# Reading a helical binder against YlxQ, mutation by mutation

The target is the putative ribosomal protein YlxQ from Bacillota, and the binder is a small helical protein of 65 residues.

Target sequence: MIGLAIKAGAAATGTAGCITKIKNNRIMLVFMADDCSKNTREKILSAVKNKNIEISEMFSKEQLGSIIGKEEISVIGISDKNFAKGISDKITEEN

Starting binder sequence: SAALELVKPLMERGGFSAAEAMIVLVRVKNGRMSREEQRELVRENFADDPEARRRARELFEEVRQ

The two are predicted to dock like this:
Amino acid sequence: MIGLAIKAGAAATGTAGCITKIKNNRIMLVFMADDCSKNTREKILSAVKNKNIEISEMFSKEQLGSIIGKEEISVIGISDKNFAKGISDKITEEN
Amino acid sequence: SAALELVKPLMERGGFSAAEAMIVLVRVKNGRMSREEQRELVRENFADDPEARRRARELFEEVRQ
Repeated sequence: MIGLAIKAGAAATGTAGCITKIKNNRIMLVFMADDCSKNTREKILSAVKNKNIEISEMFSKEQLGSIIGKEEISVIGISDKNFAKGISDKITEEN
Repeated sequence: SAALELVKPLMERGGFSAAEAMIVLVRVKNGRMSREEQRELVRENFADDPEARRRARELFEEVRQ
């Protein structure tokens, strides 16, 4: 499923894995499921405190899971700073 | 949700990776993608199907809410 692949090392899944990369300043955006446990929410909010990291709650656990080919997942962190160029290239005049 | 409905067409039609599609949707929701950039995205990636373009425009507006 090439369309569902997240680049190796460009993303982290799961609460503990994301927190580790957040602490190492490797995450710029966190998707936290809107129906995750209060404990998970508190851990993520604590880990991102005073860092330049954006949190999005736009997906449920089931929805996040479906995007990456799993039943559900509470947290996905995205670490690759170079995604901006790839996105810009797909928006501009030359697909 | 509107955001989820956009993930698959962004990946299949636009060639976005899952991570890229998710980033785009967050940018739209947070106002960090201009409406002009959003229109260009729809124009460039949904050009061959007017129905899909209209639906994509509607979905992006719902994400912005």

Every structure and every outcome here is computed by a structure prediction model; no assay has measured any of it.

## The site and the starting pose

The target's site is largely greasy, with charge around it. F59, Q63, S66 and I67 form one patch, with M58 beside it. The strand residues F31, I76 and I78 supply more hydrophobic surface, and E54 adds a negative charge. Further along, F83, I87 and I91 share a region with K90 and E93, which carry opposite charges.

The starting binder meets this surface with three of its four helices. Helix 1 lies over the target's F59 and I67. Helix 2 runs across the strands and reaches I87. Helix 3 sits near the target's K90, I91 and T92. Helix 4 makes no listed contact. Each variant below is compared with the running best, which at first is this starting design.

## The loop before helix 2, and helix 2 itself

The first variant is G15M, in the loop between helices 1 and 2. Following G15M, this binder is predicted to bind the target far less tightly. In the starting design, G15 only grazes the target's K90. With methionine there, the model no longer settles on a placement for the binder. Glycine has no side chain, so the likely problem is that the loop has no room for one. The starting design remains the running best.

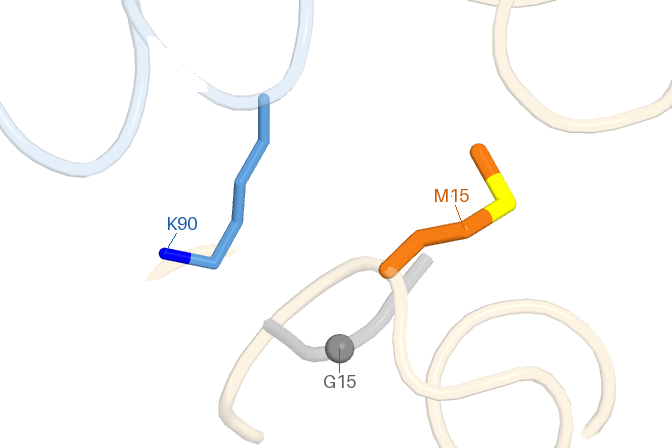
Close-up of G15M laid onto the earlier design's pose, with the old side chain in gray, the new one in orange and the target's K90 in blue. The close-ups each come from a single predicted structure, whose polar contacts are dashed; some don't hold up in repeat predictions, and the text doesn't count them.

The next variant carries I23T, in helix 2, and R32E, in the loop after it. The predicted interaction between the target and the I23T, R32E variant suffers. Before the change, I23 rests against the target's I78, F83 and I87, while R32 forms a salt bridge with the target's E54. Afterwards the pose is uncertain. Threonine is smaller and more polar than isoleucine, and glutamate would put a negative charge near another, so either could contribute. The pair can't be separated, and the running best is unchanged.

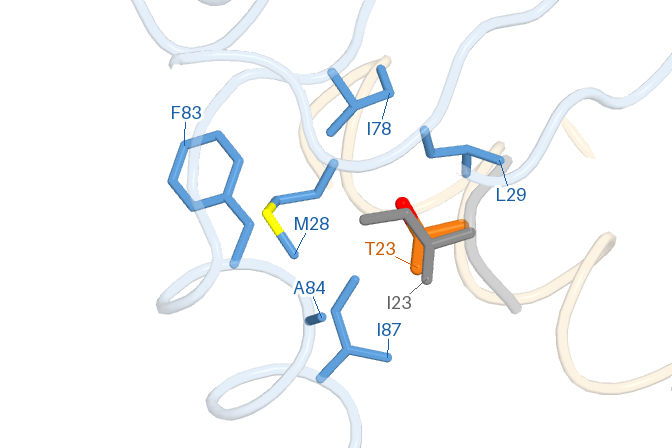
Close-up of I23T, with the target's M28, L29, I78, F83, A84 and I87.

## Helix 1 over the greasy patch

L4F changes a residue near the start of helix 1. The L4F variant is predicted to gain affinity for the target. L4 already touches the target's F59, Q63 and I67; F4 keeps all of these and adds S66. Nearby, the binder's V7 picks up F59, while E20 loses its contact with F83. The larger aromatic side chain probably covers more of this hydrophobic patch. L4F is carried forward into the new running best.

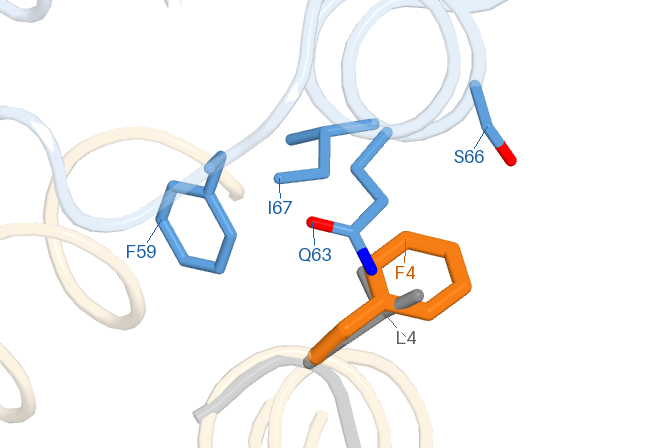
Close-up of L4F, with the target's F59, Q63, S66 and I67.

Next come K8M, also in helix 1, and E44L, in helix 3. Engineered into the running best, the two mutations together are predicted to loosen binding to the target severely. K8 has no lasting contact beforehand, and E44 only brushes the target's K90, I91 and E93. The variant has no reliable pose, so there are no new contacts to explain the drop, and nothing here says which mutation matters more. Neither is kept.

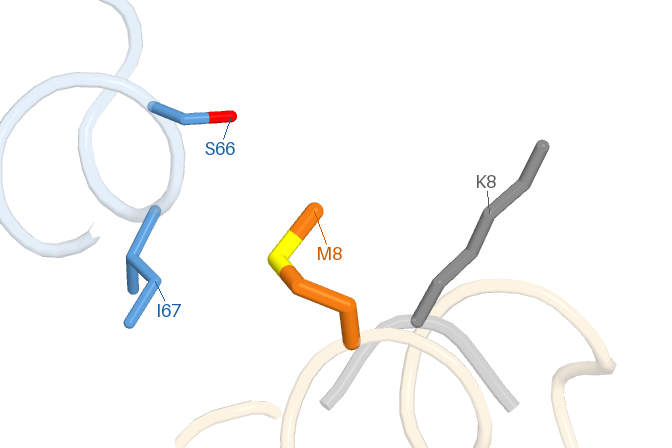
Close-up of K8M laid onto the earlier design's pose, with the target's S66 and I67.

R64A is in helix 4, near the binder's far end. Given R64A, the model would expect binding that is essentially unaltered. Neither the arginine nor the alanine has a steady contact with the target, which fits the flat result. The mutation is not carried forward.

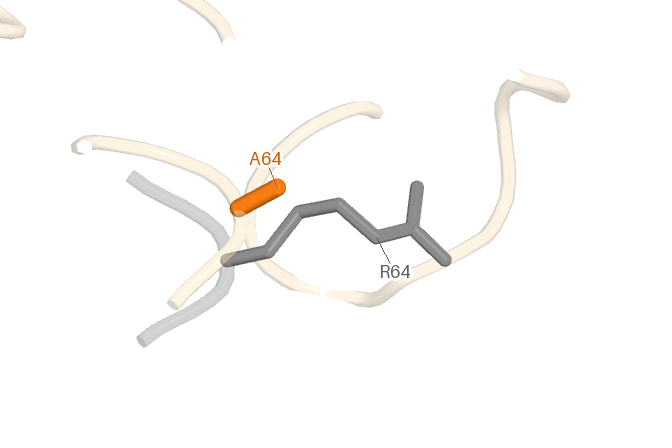
Close-up of R64A, where no target residue is close enough to be drawn.

The following variant combines F4L, which restores the original residue in helix 1, with L41F in helix 3. If F4L and L41F are applied to the binder, binding is predicted to go down. L4 gives up the target's S66, and V7 loses F59 again. At position 41, phenylalanine holds the same target residue, I91, that leucine did. The loss of aromatic surface at position 4 is a plausible cause, although L41F may also contribute. F4 and L41 both stay.

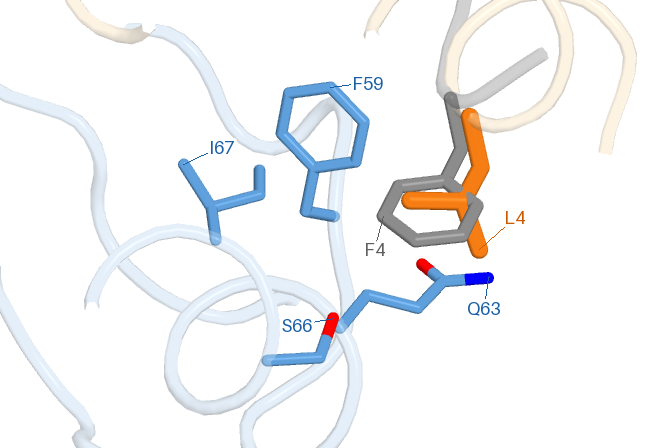
Close-up of F4L, with the target's F59, Q63, S66 and I67.

## From helix 2 to the K90 corner

V24Y, in helix 2, arrives with R32H, in the loop that follows. Following V24Y and R32H, this binder is predicted to bind the target about as tightly as the running best. V24 sits against the target's I87, whereas Y24 reaches I91 instead and the binder's L41 loses its own contact there. H32 no longer has the salt bridge to the target's E54. The gains and losses may offset each other, but the pairing hides what each mutation does alone. The running best stands.

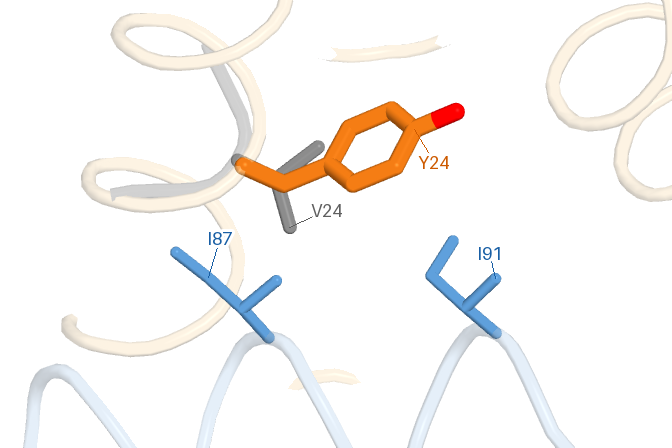
Close-up of V24Y, with the target's I87 and I91.

The next variant has three mutations: F4M in helix 1, F16S in the loop before helix 2, and L41Q in helix 3. The predicted interaction between the target and this variant suffers heavily. In the running best, F4 covers the target's F59, Q63, S66 and I67, F16 lies against I87 and K90, and L41 touches I91. All three places lose hydrophobic or aromatic character to some degree, and the model finds no dependable pose. The blame can't be divided among them, and none is kept.

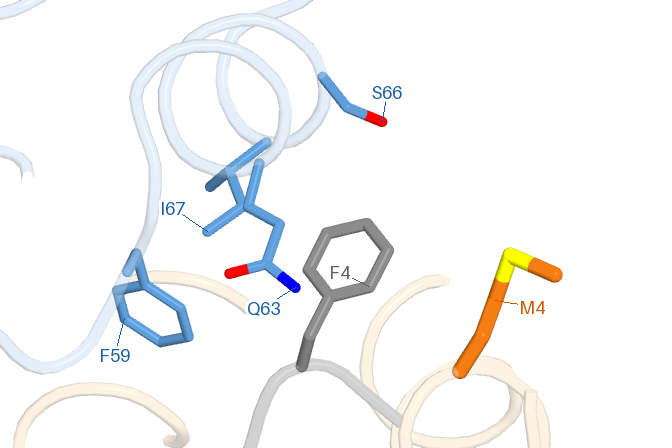
Close-up of F4M laid onto the earlier design's pose, with the target's F59, Q63, S66 and I67.

## Helix 1 and helix 3 together

Now P9L and M11Q, both in helix 1, come with E44L in helix 3. The P9L, M11Q, E44L variant is predicted to gain affinity for the target. Position 9 touches nothing before or after. M11 has no steady contact, but the side chain of Q11 hydrogen-bonds to the backbone of the target's I67. L44 settles against the target's I91, and the binder's K8 gains hydrogen bonds to S66. A few contacts vanish, including those of A3 with M58 and L41 with I91. New polar and greasy contacts probably both help, but their shares are unknown. All three mutations join the running best.

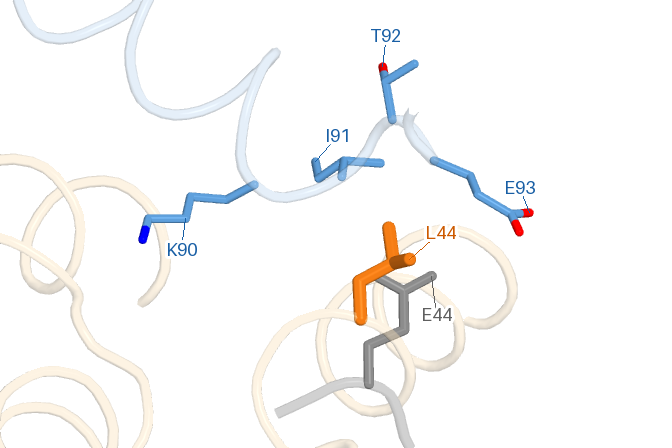
Close-up of E44L, with the target's K90, I91, T92 and E93.

G15Y returns to the loop between helices 1 and 2. Engineered into the running best, the G15Y mutation is predicted to loosen binding to the target drastically. Here the backbone of G15 makes a hydrogen bond to the target's K90. With tyrosine, no trustworthy pose emerges. As with methionine at this position, the simplest inference is that a side chain doesn't fit. G15 stays.

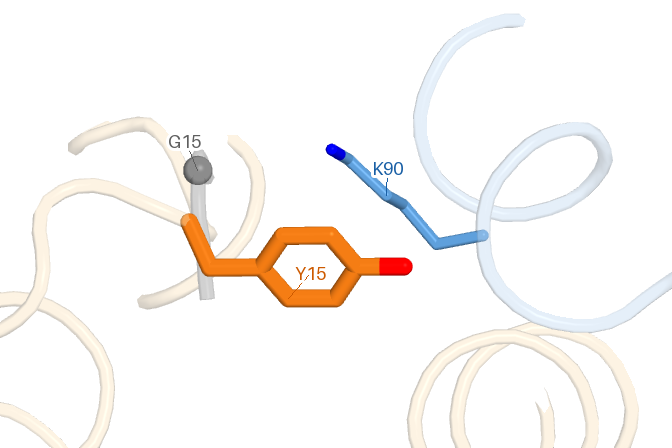
Close-up of G15Y laid onto the earlier design's pose, with the target's K90.

R35E and E40A, both in helix 3, appear with A56L in helix 4. Given R35E, E40A and A56L, the model would expect binding that is more or less unaltered. Positions 35 and 56 have no steady contact either way. E40 places a negative charge close to the target's E93; A40 removes it and touches I91. The binder's L41 and N45 also gain contacts, with I91 and K90. These apparent improvements don't translate into a better prediction, and the contacts don't say why. None of the three is carried forward.

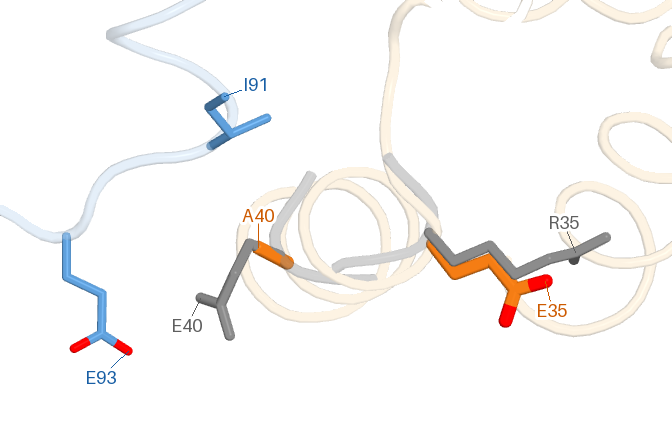
Close-up of E40A and R35E, with the target's I91 and E93.

The next variant joins F4P in helix 1, F16E in the loop and A18V in helix 2. If all three are applied to the binder, binding is predicted to go down sharply. F4 covers the greasy patch around the target's F59 and I67, F16 lies against K90, and A18 touches I67. The variant's pose can't be relied on. Proline tends to disrupt helices, which may hurt, but the other two changes could matter as well. The running best is unchanged.

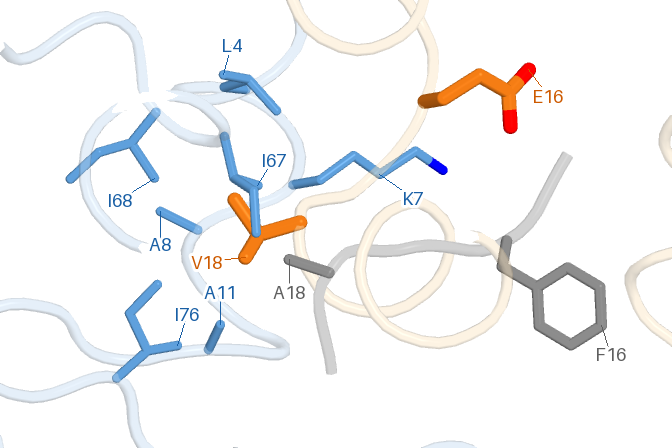
Close-up of A18V and F16E, with the target's L4, K7, A8, A11, I67, I68 and I76.

## The M58 edge and the middle of helix 2

L25A, in helix 2, comes with A56L in helix 4. Following L25A and A56L, this binder is predicted to bind the target more tightly. L25 touches the target's M58 and F59, while the smaller A25 keeps only M58. Position 56 still touches nothing, and the binder's L41 regains the target's I91. Less bulk at position 25 may let the surroundings settle better, though the contacts don't prove it and the two mutations aren't separated. Both are carried forward.

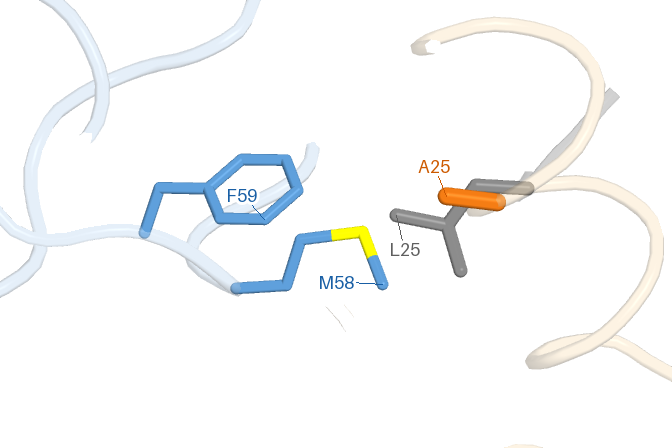
Close-up of L25A, with the target's M58 and F59.

Three mutations follow: A3F in helix 1, F16W in the loop and L44N in helix 3. The predicted interaction between the target and this variant suffers badly. In the running best, A3 touches the target's F59, F16 lies against K90, and L44 rests on I91, T92 and E93. The new version has no pose to trust. Asparagine gives up leucine's greasy surface, and both aromatic replacements add bulk, so any of the three could be at fault. None is kept.

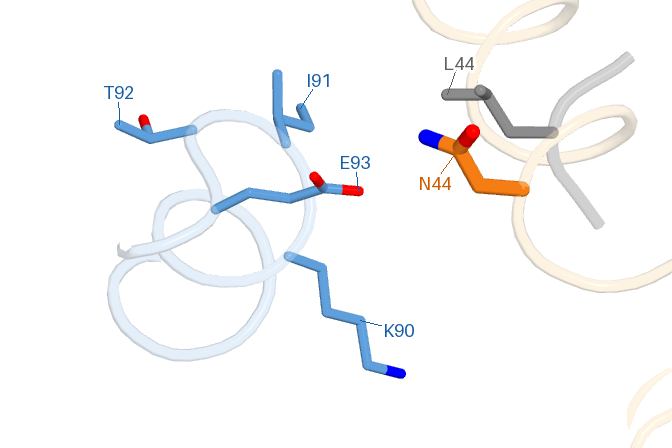
Close-up of L44N, with the target's K90, I91, T92 and E93.

M22F, in the middle of helix 2, is paired with L41N in helix 3. The M22F, L41N variant is predicted to lose a great deal of affinity for the target. F22 keeps the target's F31, I67 and I76 and adds F59 and L64. However, N41 loses I91, the whole pose shifts, and the binder's F16, A25 and E37 lose contacts elsewhere. The bulkier ring may push the helix out of place, but the polar change at 41 is an equally open explanation. M22 and L41 remain.

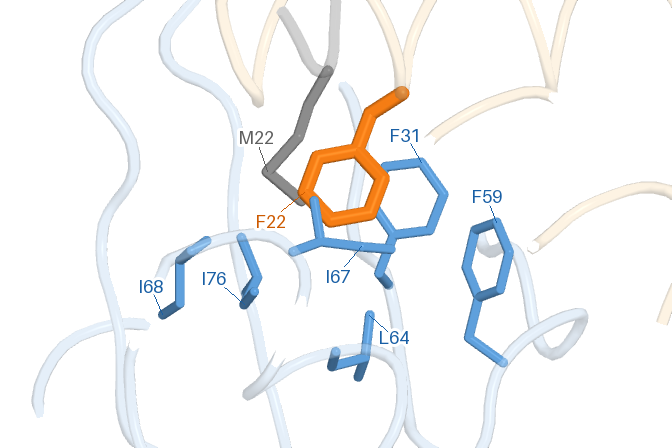
Close-up of M22F, with the target's F31, F59, L64, I67, I68 and I76.

## The K90 contact and the charged rim

F16I is a single change in the loop before helix 2. Engineered into the running best, the F16I mutation is predicted to loosen binding to the target dramatically. F16 lies against the target's K90, and with isoleucine the pose becomes unreliable. Isoleucine is greasy too, so hydrophobicity alone doesn't seem to be enough; the aromatic ring probably matters. F16 stays.

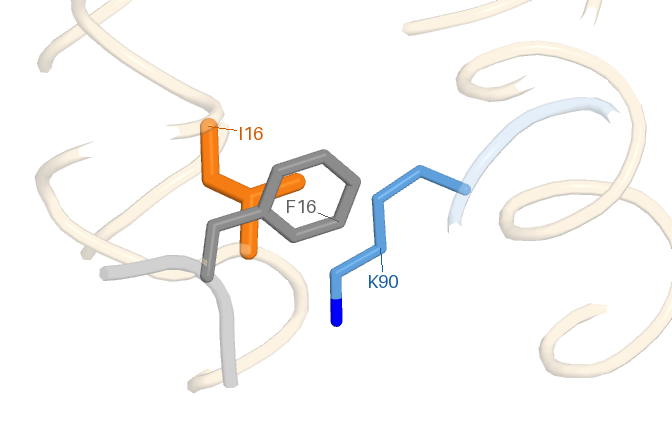
Close-up of F16I laid onto the earlier design's pose, with the target's K90.

R27F, in helix 2, is also a single change. Given R27F, the model would expect binding that is diminished. R27 lightly touches the target's F83, G86 and I87; F27 makes firmer contact with F83 and I87, and the binder's E20 gains G86. On contacts alone this looks like an improvement, so they don't explain the loss. R27 is retained.

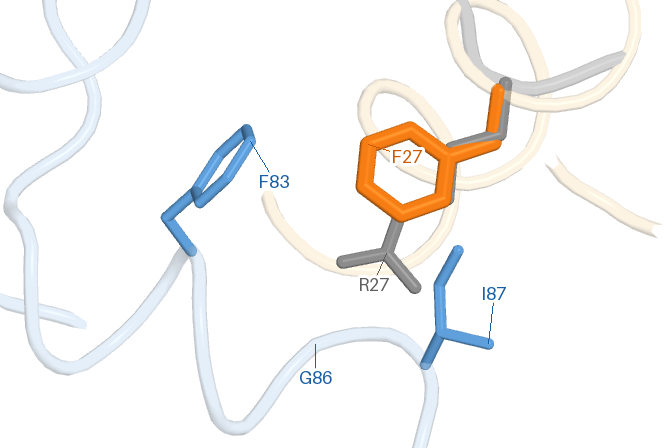
Close-up of R27F, with the target's F83, G86 and I87.

The last variant has R32A, in the loop after helix 2, and R43A, in helix 3. If R32A and R43A are applied to the binder, binding is predicted to go down. R32 pairs with the target's E54 and R43 with its E93, and alanine can form neither salt bridge. The binder's E20 also loses its salt bridge with K90, although L44 gains a contact there. Lost charge pairing is the natural inference, without showing which arginine counts more. Both stay.

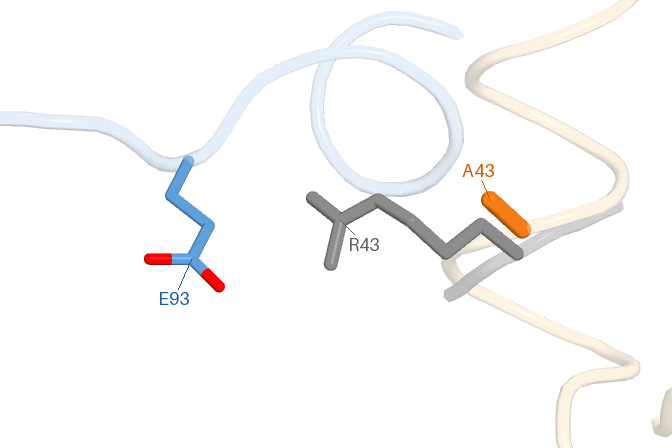
Close-up of R43A, with the target's E93.

## The final design

The overall best is the running best as it stood after L25A and A56L. It differs from the start by L4F, P9L, M11Q, L25A, E44L and A56L, and its predicted binding is much stronger.

Final binder sequence: SAAFELVKLLQERGGFSAAEAMIVAVRVKNGRMSREEQRELVRLNFADDPEARRRLRELFEEVRQ

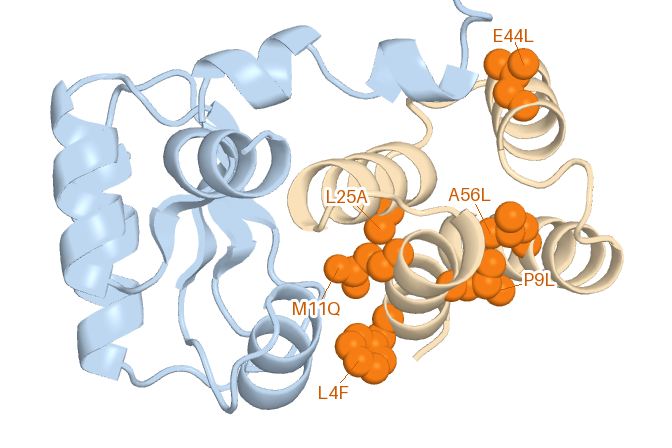
The whole final complex, with the target in pale blue, the binder in pale orange and the side chains that differ from the start as orange spheres.

## What this target wants from a binder

The predictions favor a large aromatic side chain at binder position 4, over the target's F59, Q63, S66 and I67. This is the clearest gain, because L4F was modelled alone. Further along helix 1, they favor polar side chains at positions 8 and 11 that can hydrogen-bond around the target's S66 and I67, though that evidence comes from combined mutations.

The loop before helix 2 is the least forgiving place. Position 15 favors glycine: both larger residues modelled there, each on its own, are predicted to be very damaging. Position 16 favors phenylalanine against the target's K90. Isoleucine fails there alone, and serine, glutamate and tryptophan all appear in variants that fare very poorly.

In helix 2, the predictions lean toward keeping isoleucine at 23 and methionine at 22, and toward a small alanine at 25, but each of these was modelled only alongside another change. Arginine at 27 is preferred over phenylalanine, even though phenylalanine makes firmer contacts.

In helix 3, leucines at 41 and 44 suit the target's greasy I91. Polar replacements at either position occur only in variants predicted to be much worse, always with other mutations. Around the rim, arginines at 32 and 43 match the target's E54 and E93. Losing both is predicted to cost affinity, yet histidine at 32 came with no clear loss when paired with V24Y, so that salt bridge alone may not be decisive.

What to avoid, then, is any side chain at 15, a substitute for the phenylalanine at 16, and polar residues facing I91. More contact is not a reliable guide by itself: the M22F and R27F variants both gain some and are still predicted to bind less well. Positions away from the target, such as 64, appear free to vary.